Designing a minibinder against a phage protein

This site on a phage protein poses a problem of mixed chemistry. Tryptophans, tyrosines and prolines lie among acidic and polar groups, spread over helices and long loops. A binder has to cover the greasy surfaces without burying polar atoms and leaving them unpartnered.

The target sequence: MSYSTVVSVWPGEKSEELEELQNAYGSGPVIWNDMAVRYLGMARNSYTWEIDKVWPLPKRMDIPEHNRAVLAMTYDNMIVVREDYARAAQCIRQYLIDFPADERYVNHWPRIAEIFESNPESPAIGLWLTSVCENPFTGEWNEDADEYDQPDWSKYWNVFEWLDAGTSKGE

The starting design, a helical minibinder of 75 residues: SLREALKAALEKIREEKKAEYKEARKEGDFEPGSMGKNFKKFPEEAKEAYESLKKELGEDISQEELAEIVLEVAF

The two are predicted to dock like this:
């Protein structure tokens, strides 16, 4: 059973699972599919064969920023910092206007927007798709301490800081 | 059946990719989308498994059904 897990993150300290939303499709894959259909001209669900063409889309500046932001939020090493929670919710809401939910497919983005709108207390929020990777917001299991070590927090990216910095490397 | 054999093969590939990602996290610098980089080869490996099982079993499925199985198992 896969999940779209919303994670509360304290960079430099800890992470805690905030909410588990059943079915990982409802966060990453649903938007990956939407982006592939709209911006890559692919048939529905065919993106699985060319997923490497989806990953660069947050850097394609002809795509509306709100869709680039939501796509970037699905990346395992991205976080949304608390001062940006309202902005993240607004981007999600605009994405859902551009791509109305299809009842044939699970879509967790309305709930994720609600979570951001509730202004959770953690300084950051991340997203973990449990079918794709192990929890990106923990380190290795530490048998001596009976807990997970901290990950290397220097390898995590603020979604909106990354987008605002102009993601084109060819400046 | 081809469907069942393919699902089992893809589940094995998925677990291998998760393990590779876990090891990569220990060693390297990350860039945005590191998870996606680890899954780059999954479509090619899935097609190879499908072609091999199709020949071995003498059965086939539609491309739409193949894509649905890949989505169900990998994501």
């Amino acid at each position: 059973m896969s999940y779209s897990t919303v994670v509360s993150v304290w960079p430099g300290e800890k992470s805690e699972e905030l909410e588990e939303l059943q079915n990982a499709y409802g966060s990453g894959p649903v938007i990956w599919n939407d982006m592939a259909v709209r911006y890559l001209g692919m048939a529905r669900n065919s993106y699985t064969w060319e997923i490497d063409k989806v990953w660069p889309l947050p850097k394609r500046m002809d795509i509306p920023e709100h869709n680039r932001a939501v796509l970037a939020m699905t990346y395992d090493n991205m976080i949304v910092v608390r001062e940006d929670y309202a902005r993240a919710a607004q981007c999600i809401r605009q994405y859902l206007i551009d791509f109305p939910a299809d009842e044939r497919y699970v879509n967790h983005w309305p709930r994720i927007a609600e979570i951001f709108e509730s202004n959770p207390e953690s300084p950051a929020i991340g997203l973990w798709l449990t079918s794709v990777c192990e929890n990106p917001f923990t380190g290795e299991w530490n048998e001596d301490a009976d807990e997970y070590d901290q990950p290397d927090w220097s390898k995590y990216w603020n979604v909106f800081e990354w987008l605002d910095a102009g993601t084109s490397k060819g400046e | 059946s081809l469907r069942e054999a393919l699902k089992a093969a893809l589940e094995k590939i998925r677990e291998e990719k998760k393990a590779e990602y876990k090891e990569a996290r220990k060693e390297g610098d990350f860039e945005p989308g590191s998870m996606g980089k680890n899954f780059k080869k999954f479509p090619e490996e899935a097609k190879e498994a499908y072609e091999s099982l199709k020949k071995e079993l003498g059965e086939d499925i539609s491309q739409e059904e193949l894509a649905e199985i890949v989505l169900e198992v990998a994501f």

All the structures and outcomes here came from computer prediction, and none from experiment. Each step introduced mutations into the binder and was compared with the template, meaning the best design up to that point.

Step 1. The first mutations were M35L and A67V. M35, in the binder's second helix, lay against target W32 and D76, while A67, in the third, only grazed target N45, W49 and T48. The result was a better predicted binder and became the template. L35 settled against target D76, N77 and Y156, and V67 rested on N45. Branched hydrophobic side chains may have filled these spaces more snugly, though neither mutation was tested alone.

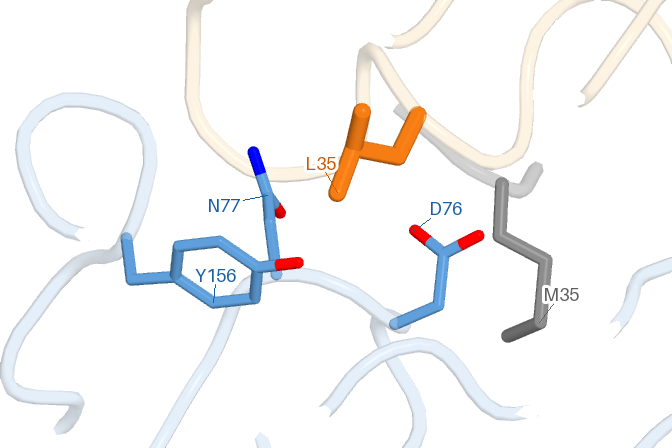
M35L near target D76, N77 and Y156, with the old binder overlaid on the new pose, the old side chain in gray, the new one in orange and target residues in blue. In every panel, a dashed line is a polar contact in that particular model; only those that persist from model to model count as bonds in the text.

Step 2. E31S was paired with P43A. E31, in the loop after the first helix, made a backbone hydrogen bond to target N77, and P43, in the second helix, touched target T48 and W49. This pair gave a better predicted binder and was carried forward. S31 kept the backbone bond, A43 stayed on W49, and binder F30 came to lie against target N77 and Y156. Removing a proline may have eased the helix, and losing a negative charge may have suited this acidic target, but the two effects could not be separated.

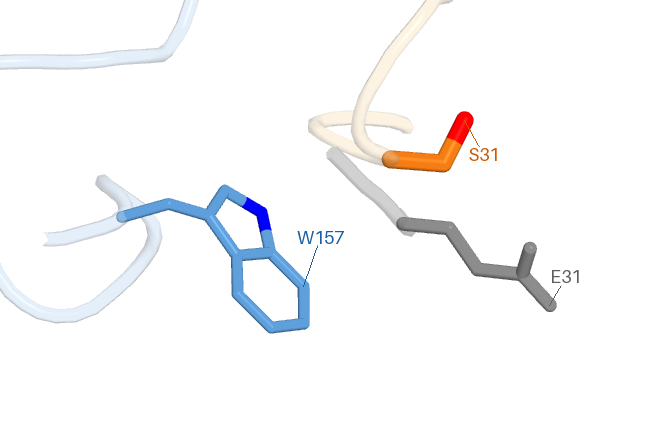
E31S beside target W157.

Step 3. S31Y put a large aromatic ring on the serine's position, where the backbone bonded to target N77. The design was neither a better nor a poorer predicted binder, so the template stayed. Y31 made the same bond, and its ring found no steady partner. Glutamate, serine and tyrosine had all made this backbone contact, suggesting that the side chain mattered little.

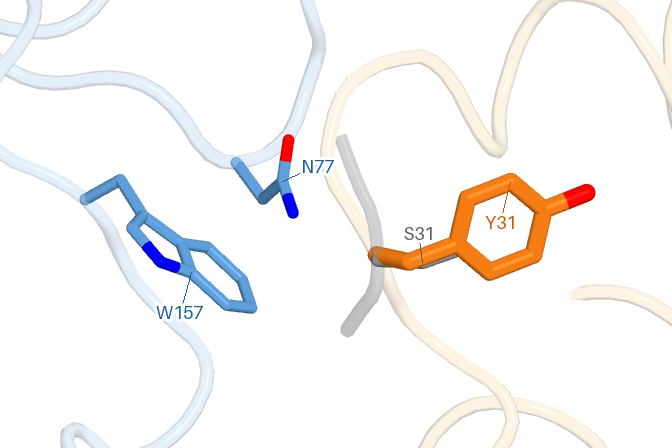
S31Y with target N77 and W157.

Step 4. Next came K26N and L66R. K26, in the first helix, formed a salt bridge with target E140, and L66, in the third, leaned on target W49. Together they made a far poorer predicted binder and were discarded. N26 still hydrogen-bonded to E140, though without the charge pairing, while R66 hardly reached W49 and binder V67 lost touch with it too. The weaker polar link, the loss of hydrophobic cover on the tryptophan, or both could have been responsible.

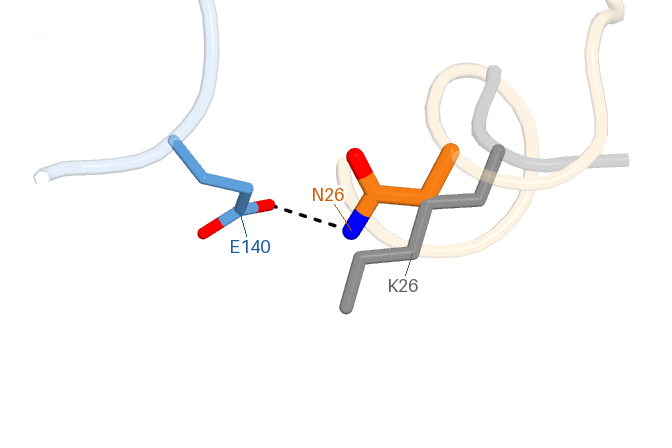
K26N beside target E140.

Step 5. F75Y added a hydroxyl to the binder's last residue. F75 nestled among target A24, P29, W32, L129 and T130, with its backbone bonded to S2. That one extra oxygen produced a far poorer predicted binder, and phenylalanine stayed. Y75 kept the backbone bond and its contacts with P29 and W32, but lost A24, L129 and T130. The largely nonpolar pocket probably offered the hydroxyl too little room or no partner to repay its burial.

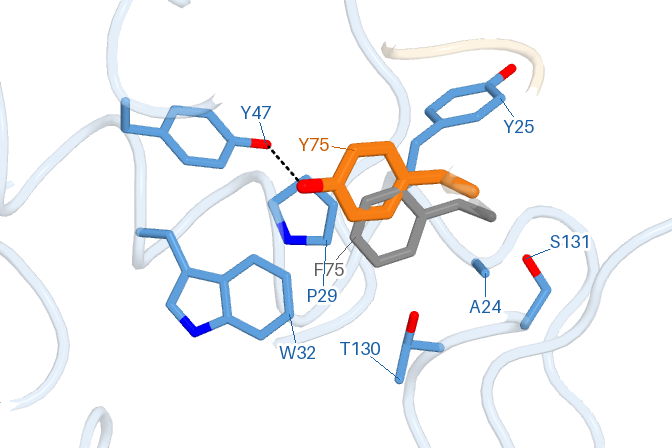
F75Y among target A24, Y25, P29, W32, Y47, T130 and S131.

Step 6. This step combined D29Q and A74M. D29, in the loop after the first helix, only brushed target N77, while A74, ending the third helix, bonded backbone to backbone with target S131. The design was a poorer predicted binder and was set aside. Q29 had no lasting target contact, and M74 still bonded to S131 through its backbone but gained no packing. Binder F30 also lost target Y156, and L35 lost T130. The longer side chains may have disturbed their neighbours while adding little themselves.

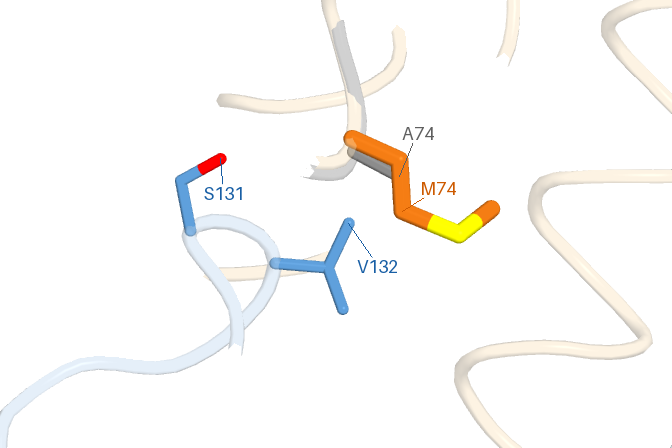
A74M near target S131 and V132.

Step 7. L35F was tried together with F75Y. L35 touched target W55, D76, T130 and C133 and made a backbone hydrogen bond to D76, while F75 occupied the pocket around target P29 and W32. The template was kept, as this was a far poorer predicted binder. F35 reached target W32 and V132 but gave up C133 and the bond to D76, and the new tyrosine lost A24, L129 and S2. Since F75Y alone had been so costly, the result said little about phenylalanine at position 35.

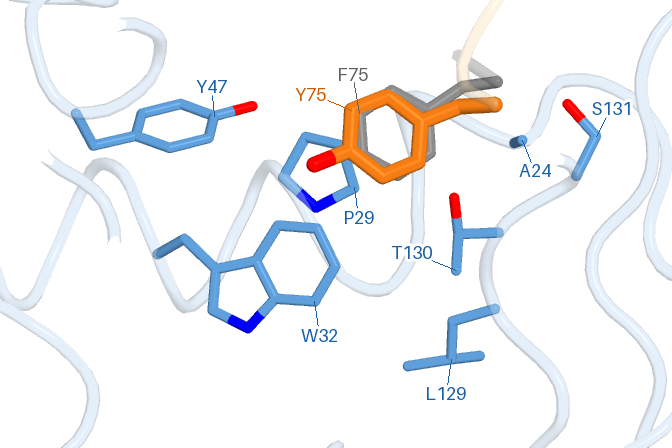
F75Y with target A24, P29, W32, Y47, L129, T130 and S131.

Step 8. A43E placed a long, acidic side chain in the second helix, where alanine sat against target W49. A far poorer predicted binder resulted, and it was dropped. E43 touched more of the target, reaching T48 and I51 as well as W49, but formed no hydrogen bond or salt bridge. Binder V67 lost W49, and F39 lost T48. The likely cost was a carboxylate pressed against a mostly hydrophobic patch, close to the target's own acidic E50.

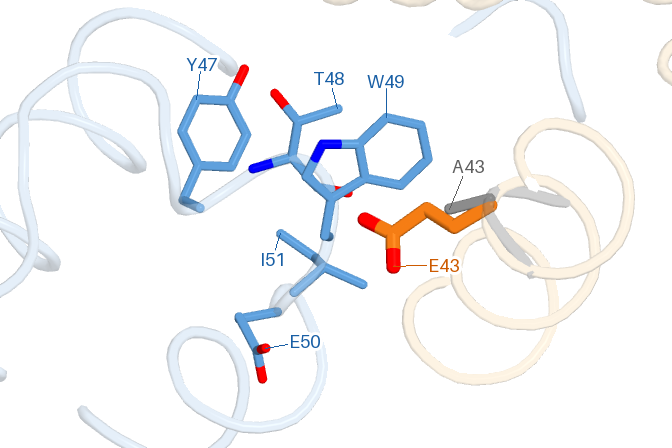
A43E against target Y47, T48, W49, E50 and I51.

Step 9. L71I accompanied F75Y. L71, in the third helix, contacted target Y25, Y47 and T48, near the pocket that held F75. This too was a far poorer predicted binder, leaving the template unchanged. I71 exchanged target T48 for N45, while the tyrosine kept most of the pocket contacts, lost L129, and bonded through its backbone to S131 instead of S2. The hydroxyl remained the simplest suspect, and isoleucine's own effect was unresolved.

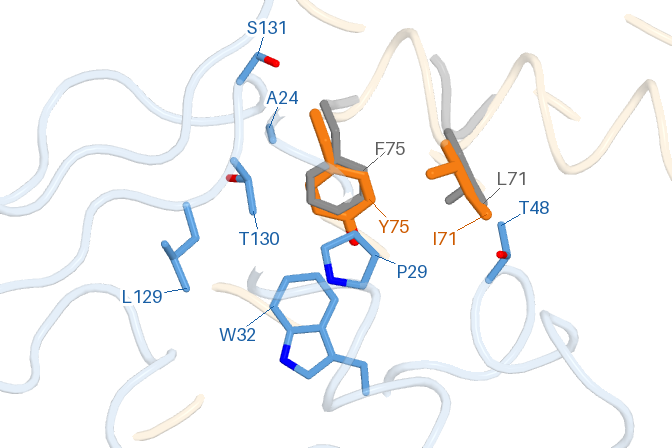
F75Y and L71I with target A24, P29, W32, T48, L129, T130 and S131.

Step 10. The mutations were K22R and F30Y. K22, in the first helix, touched target E134 and E140 and formed a salt bridge with the latter. F30, in the following loop, lay on target N77, K155 and Y156, with backbone bonds to N77 and W157. The pair yielded a better predicted binder, which became the template. R22 moved the salt bridge to E134. Y30 preserved the old contacts, extended to target P151 and D152, and hydrogen-bonded to the backbone of D152. Unlike the hydroxyl at position 75, this one found a partner, a plausible source of the gain, although arginine may have contributed.

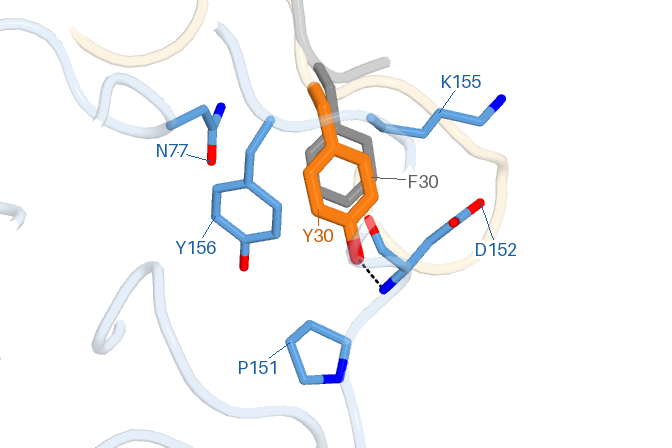
F30Y with target N77, P151, D152, K155 and Y156.

Step 11. V70G removed the side chain of a third-helix valine that rested on target T48. Glycine made for a far poorer predicted binder and was not retained. G70 had no stable contact with the target, and distant interactions vanished too, including that of binder N38 with target C133. Glycine probably both left a gap and loosened the helix, since its flexible backbone favors helical structure only weakly.

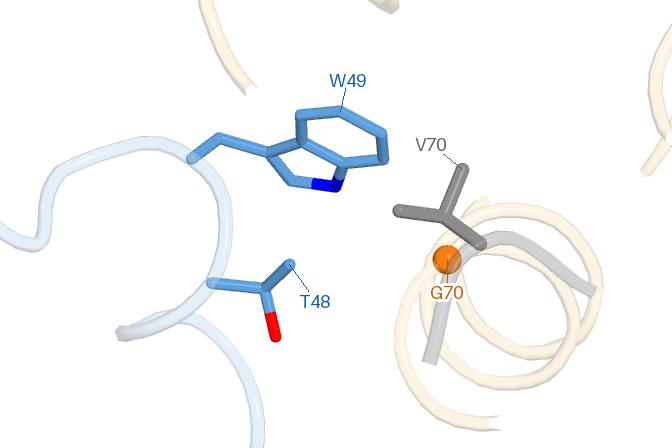
V70G beside target T48 and W49.

Step 12. G33D changed a loop glycine just before the second helix, which had only slight contact with target W55. The variant was a better predicted binder and took over as the template. D33 was just as marginal to W55 and no new interaction appeared, so the contacts did not explain the gain. Aspartate might have steadied the loop or the start of the helix, where a negative charge is often favorable.

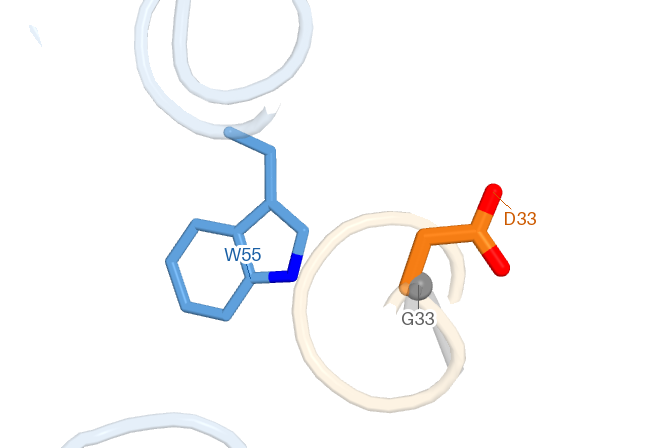
G33D near target W55.

Step 13. K26I and P32R were introduced together. K26 lay against target E140, and the loop residue P32 sat among target M78, W157 and W162, with a backbone bond to W55. They were rejected, having given a far poorer predicted binder. I26 still touched E140. R32 reached target Y75 and the backbone of E171 but lost W55 and W157, while binder Y30 lost its own bond to W157. Proline's compact, rigid ring may have held the loop against these tryptophans, though putting isoleucine beside a glutamate could also have hurt.

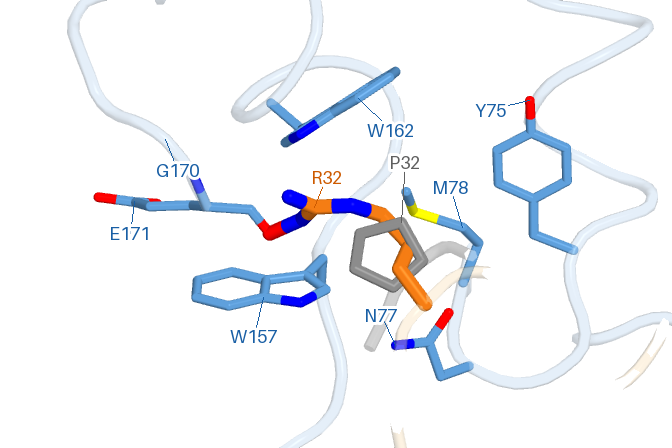
P32R with target Y75, N77, M78, W157, W162, G170 and E171.

Step 14. R25I replaced a first-helix arginine that lay on target P136 and hydrogen-bonded to N77, Y156 and the P136 backbone. With isoleucine the design was a far poorer predicted binder, so arginine stayed. I25 merely skimmed the surrounding target loops, and binder Y30 lost its bonds to target N77 and D152. Arginine's reach and hydrogen-bond donors apparently tied these loops to the binder and supported the nearby tyrosine, which a short hydrocarbon could not do.

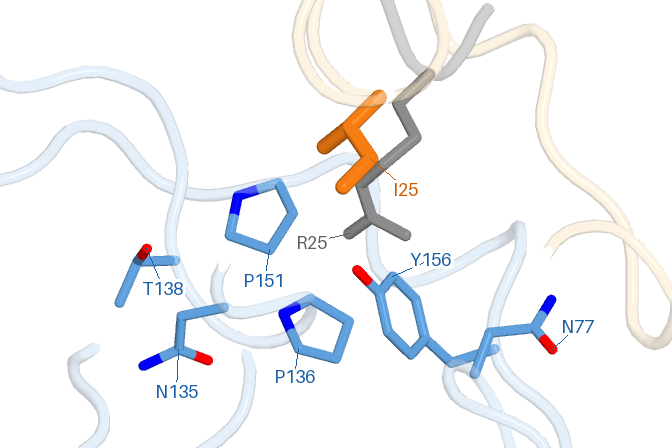
R25I among target N77, N135, P136, T138, P151 and Y156.

Step 15. R22P put proline into the first helix, where arginine touched target E134 and E140 and paired its charge with E134. It proved a far poorer predicted binder and was not kept. P22 still touched E134, but the salt bridge and the E140 contact were gone, and binder K18 lost target S131. Lysine and arginine had both offered these glutamates a positive charge. Proline offered none and probably distorted the helix as well.

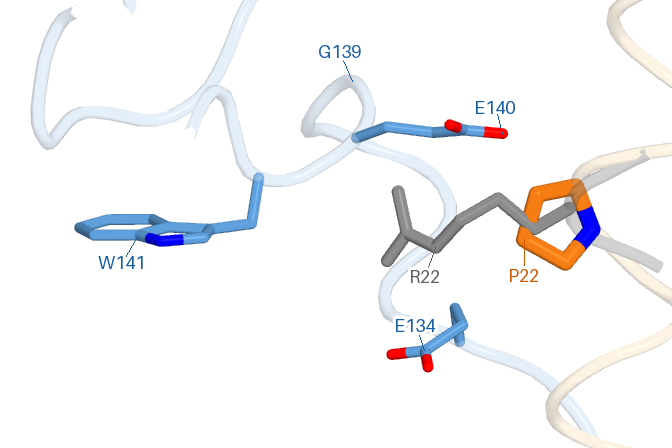
R22P near target E134, G139, E140 and W141.

Step 16. Y30W enlarged the loop aromatic that lay across target N77, P151, D152, K155 and Y156 and bonded to the backbone of D152. The outcome was a far poorer predicted binder, and tyrosine remained. W30 kept most of the packing but lost D152 and the backbone bonds to target N77 and W157. Binder R25 also lost its bonds to target N77 and Y156. Because phenylalanine had maintained those backbone bonds without a hydroxyl, the indole's bulk was probably part of the trouble.

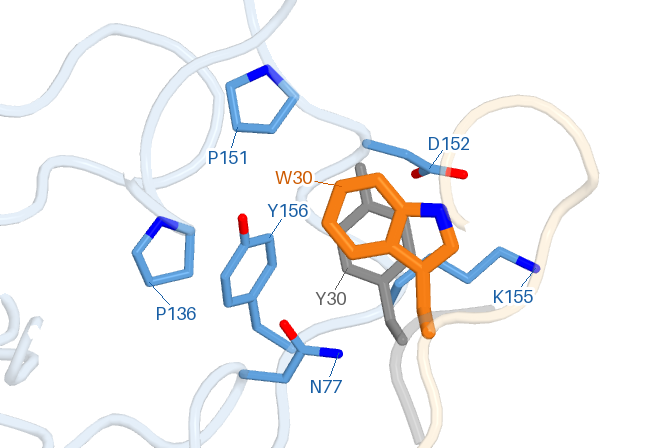
Y30W with target N77, P136, P151, D152, K155 and Y156.

The best design overall came from step 12 and carried K22R, F30Y, E31S, G33D, M35L, P43A and A67V. It was a far better predicted binder than the starting design, and its interface was modelled with confidence.

The final sequence: SLREALKAALEKIREEKKAEYREARKEGDYSPDSLGKNFKKFAEEAKEAYESLKKELGEDISQEELVEIVLEVAF

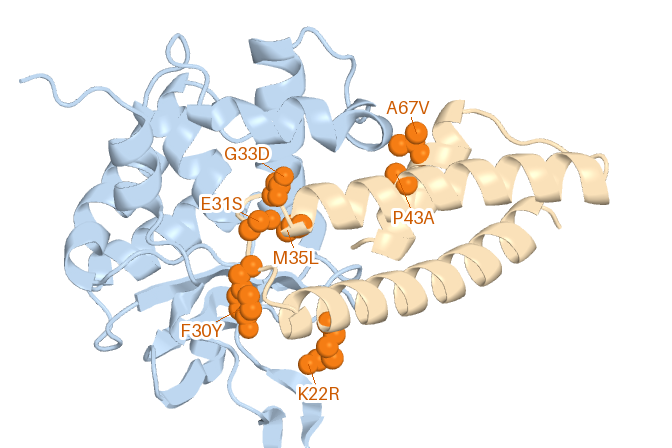
The whole final complex, with the target in pale blue, the binder in pale orange and the side chains that differ from the start as orange spheres.

Along the target's polar loops, the predictions favor long, basic side chains: arginine at binder position 25 to link target N77, P136 and Y156, and a positive charge at 22 for target E134 and E140. In the binder's loop they favor tyrosine at 30, with its hydroxyl reaching target D152, and aspartate at 33. Proline at 32 and leucine at 35 belong to the best design, though neither was tested alone, and position 31 appears tolerant.

On the hydrophobic side, the predictions favor phenylalanine at binder position 75 for the pocket at target P29 and W32, a small uncharged residue at 43, and valine at 70. Aliphatic residues at 66, 67 and 71 complete the cover over target Y47, T48 and W49. They argue against a hydroxyl at 75, an acid at 43, tryptophan at 30 and isoleucine at 25, and against glycine or proline at the helical positions 70 and 22, respectively.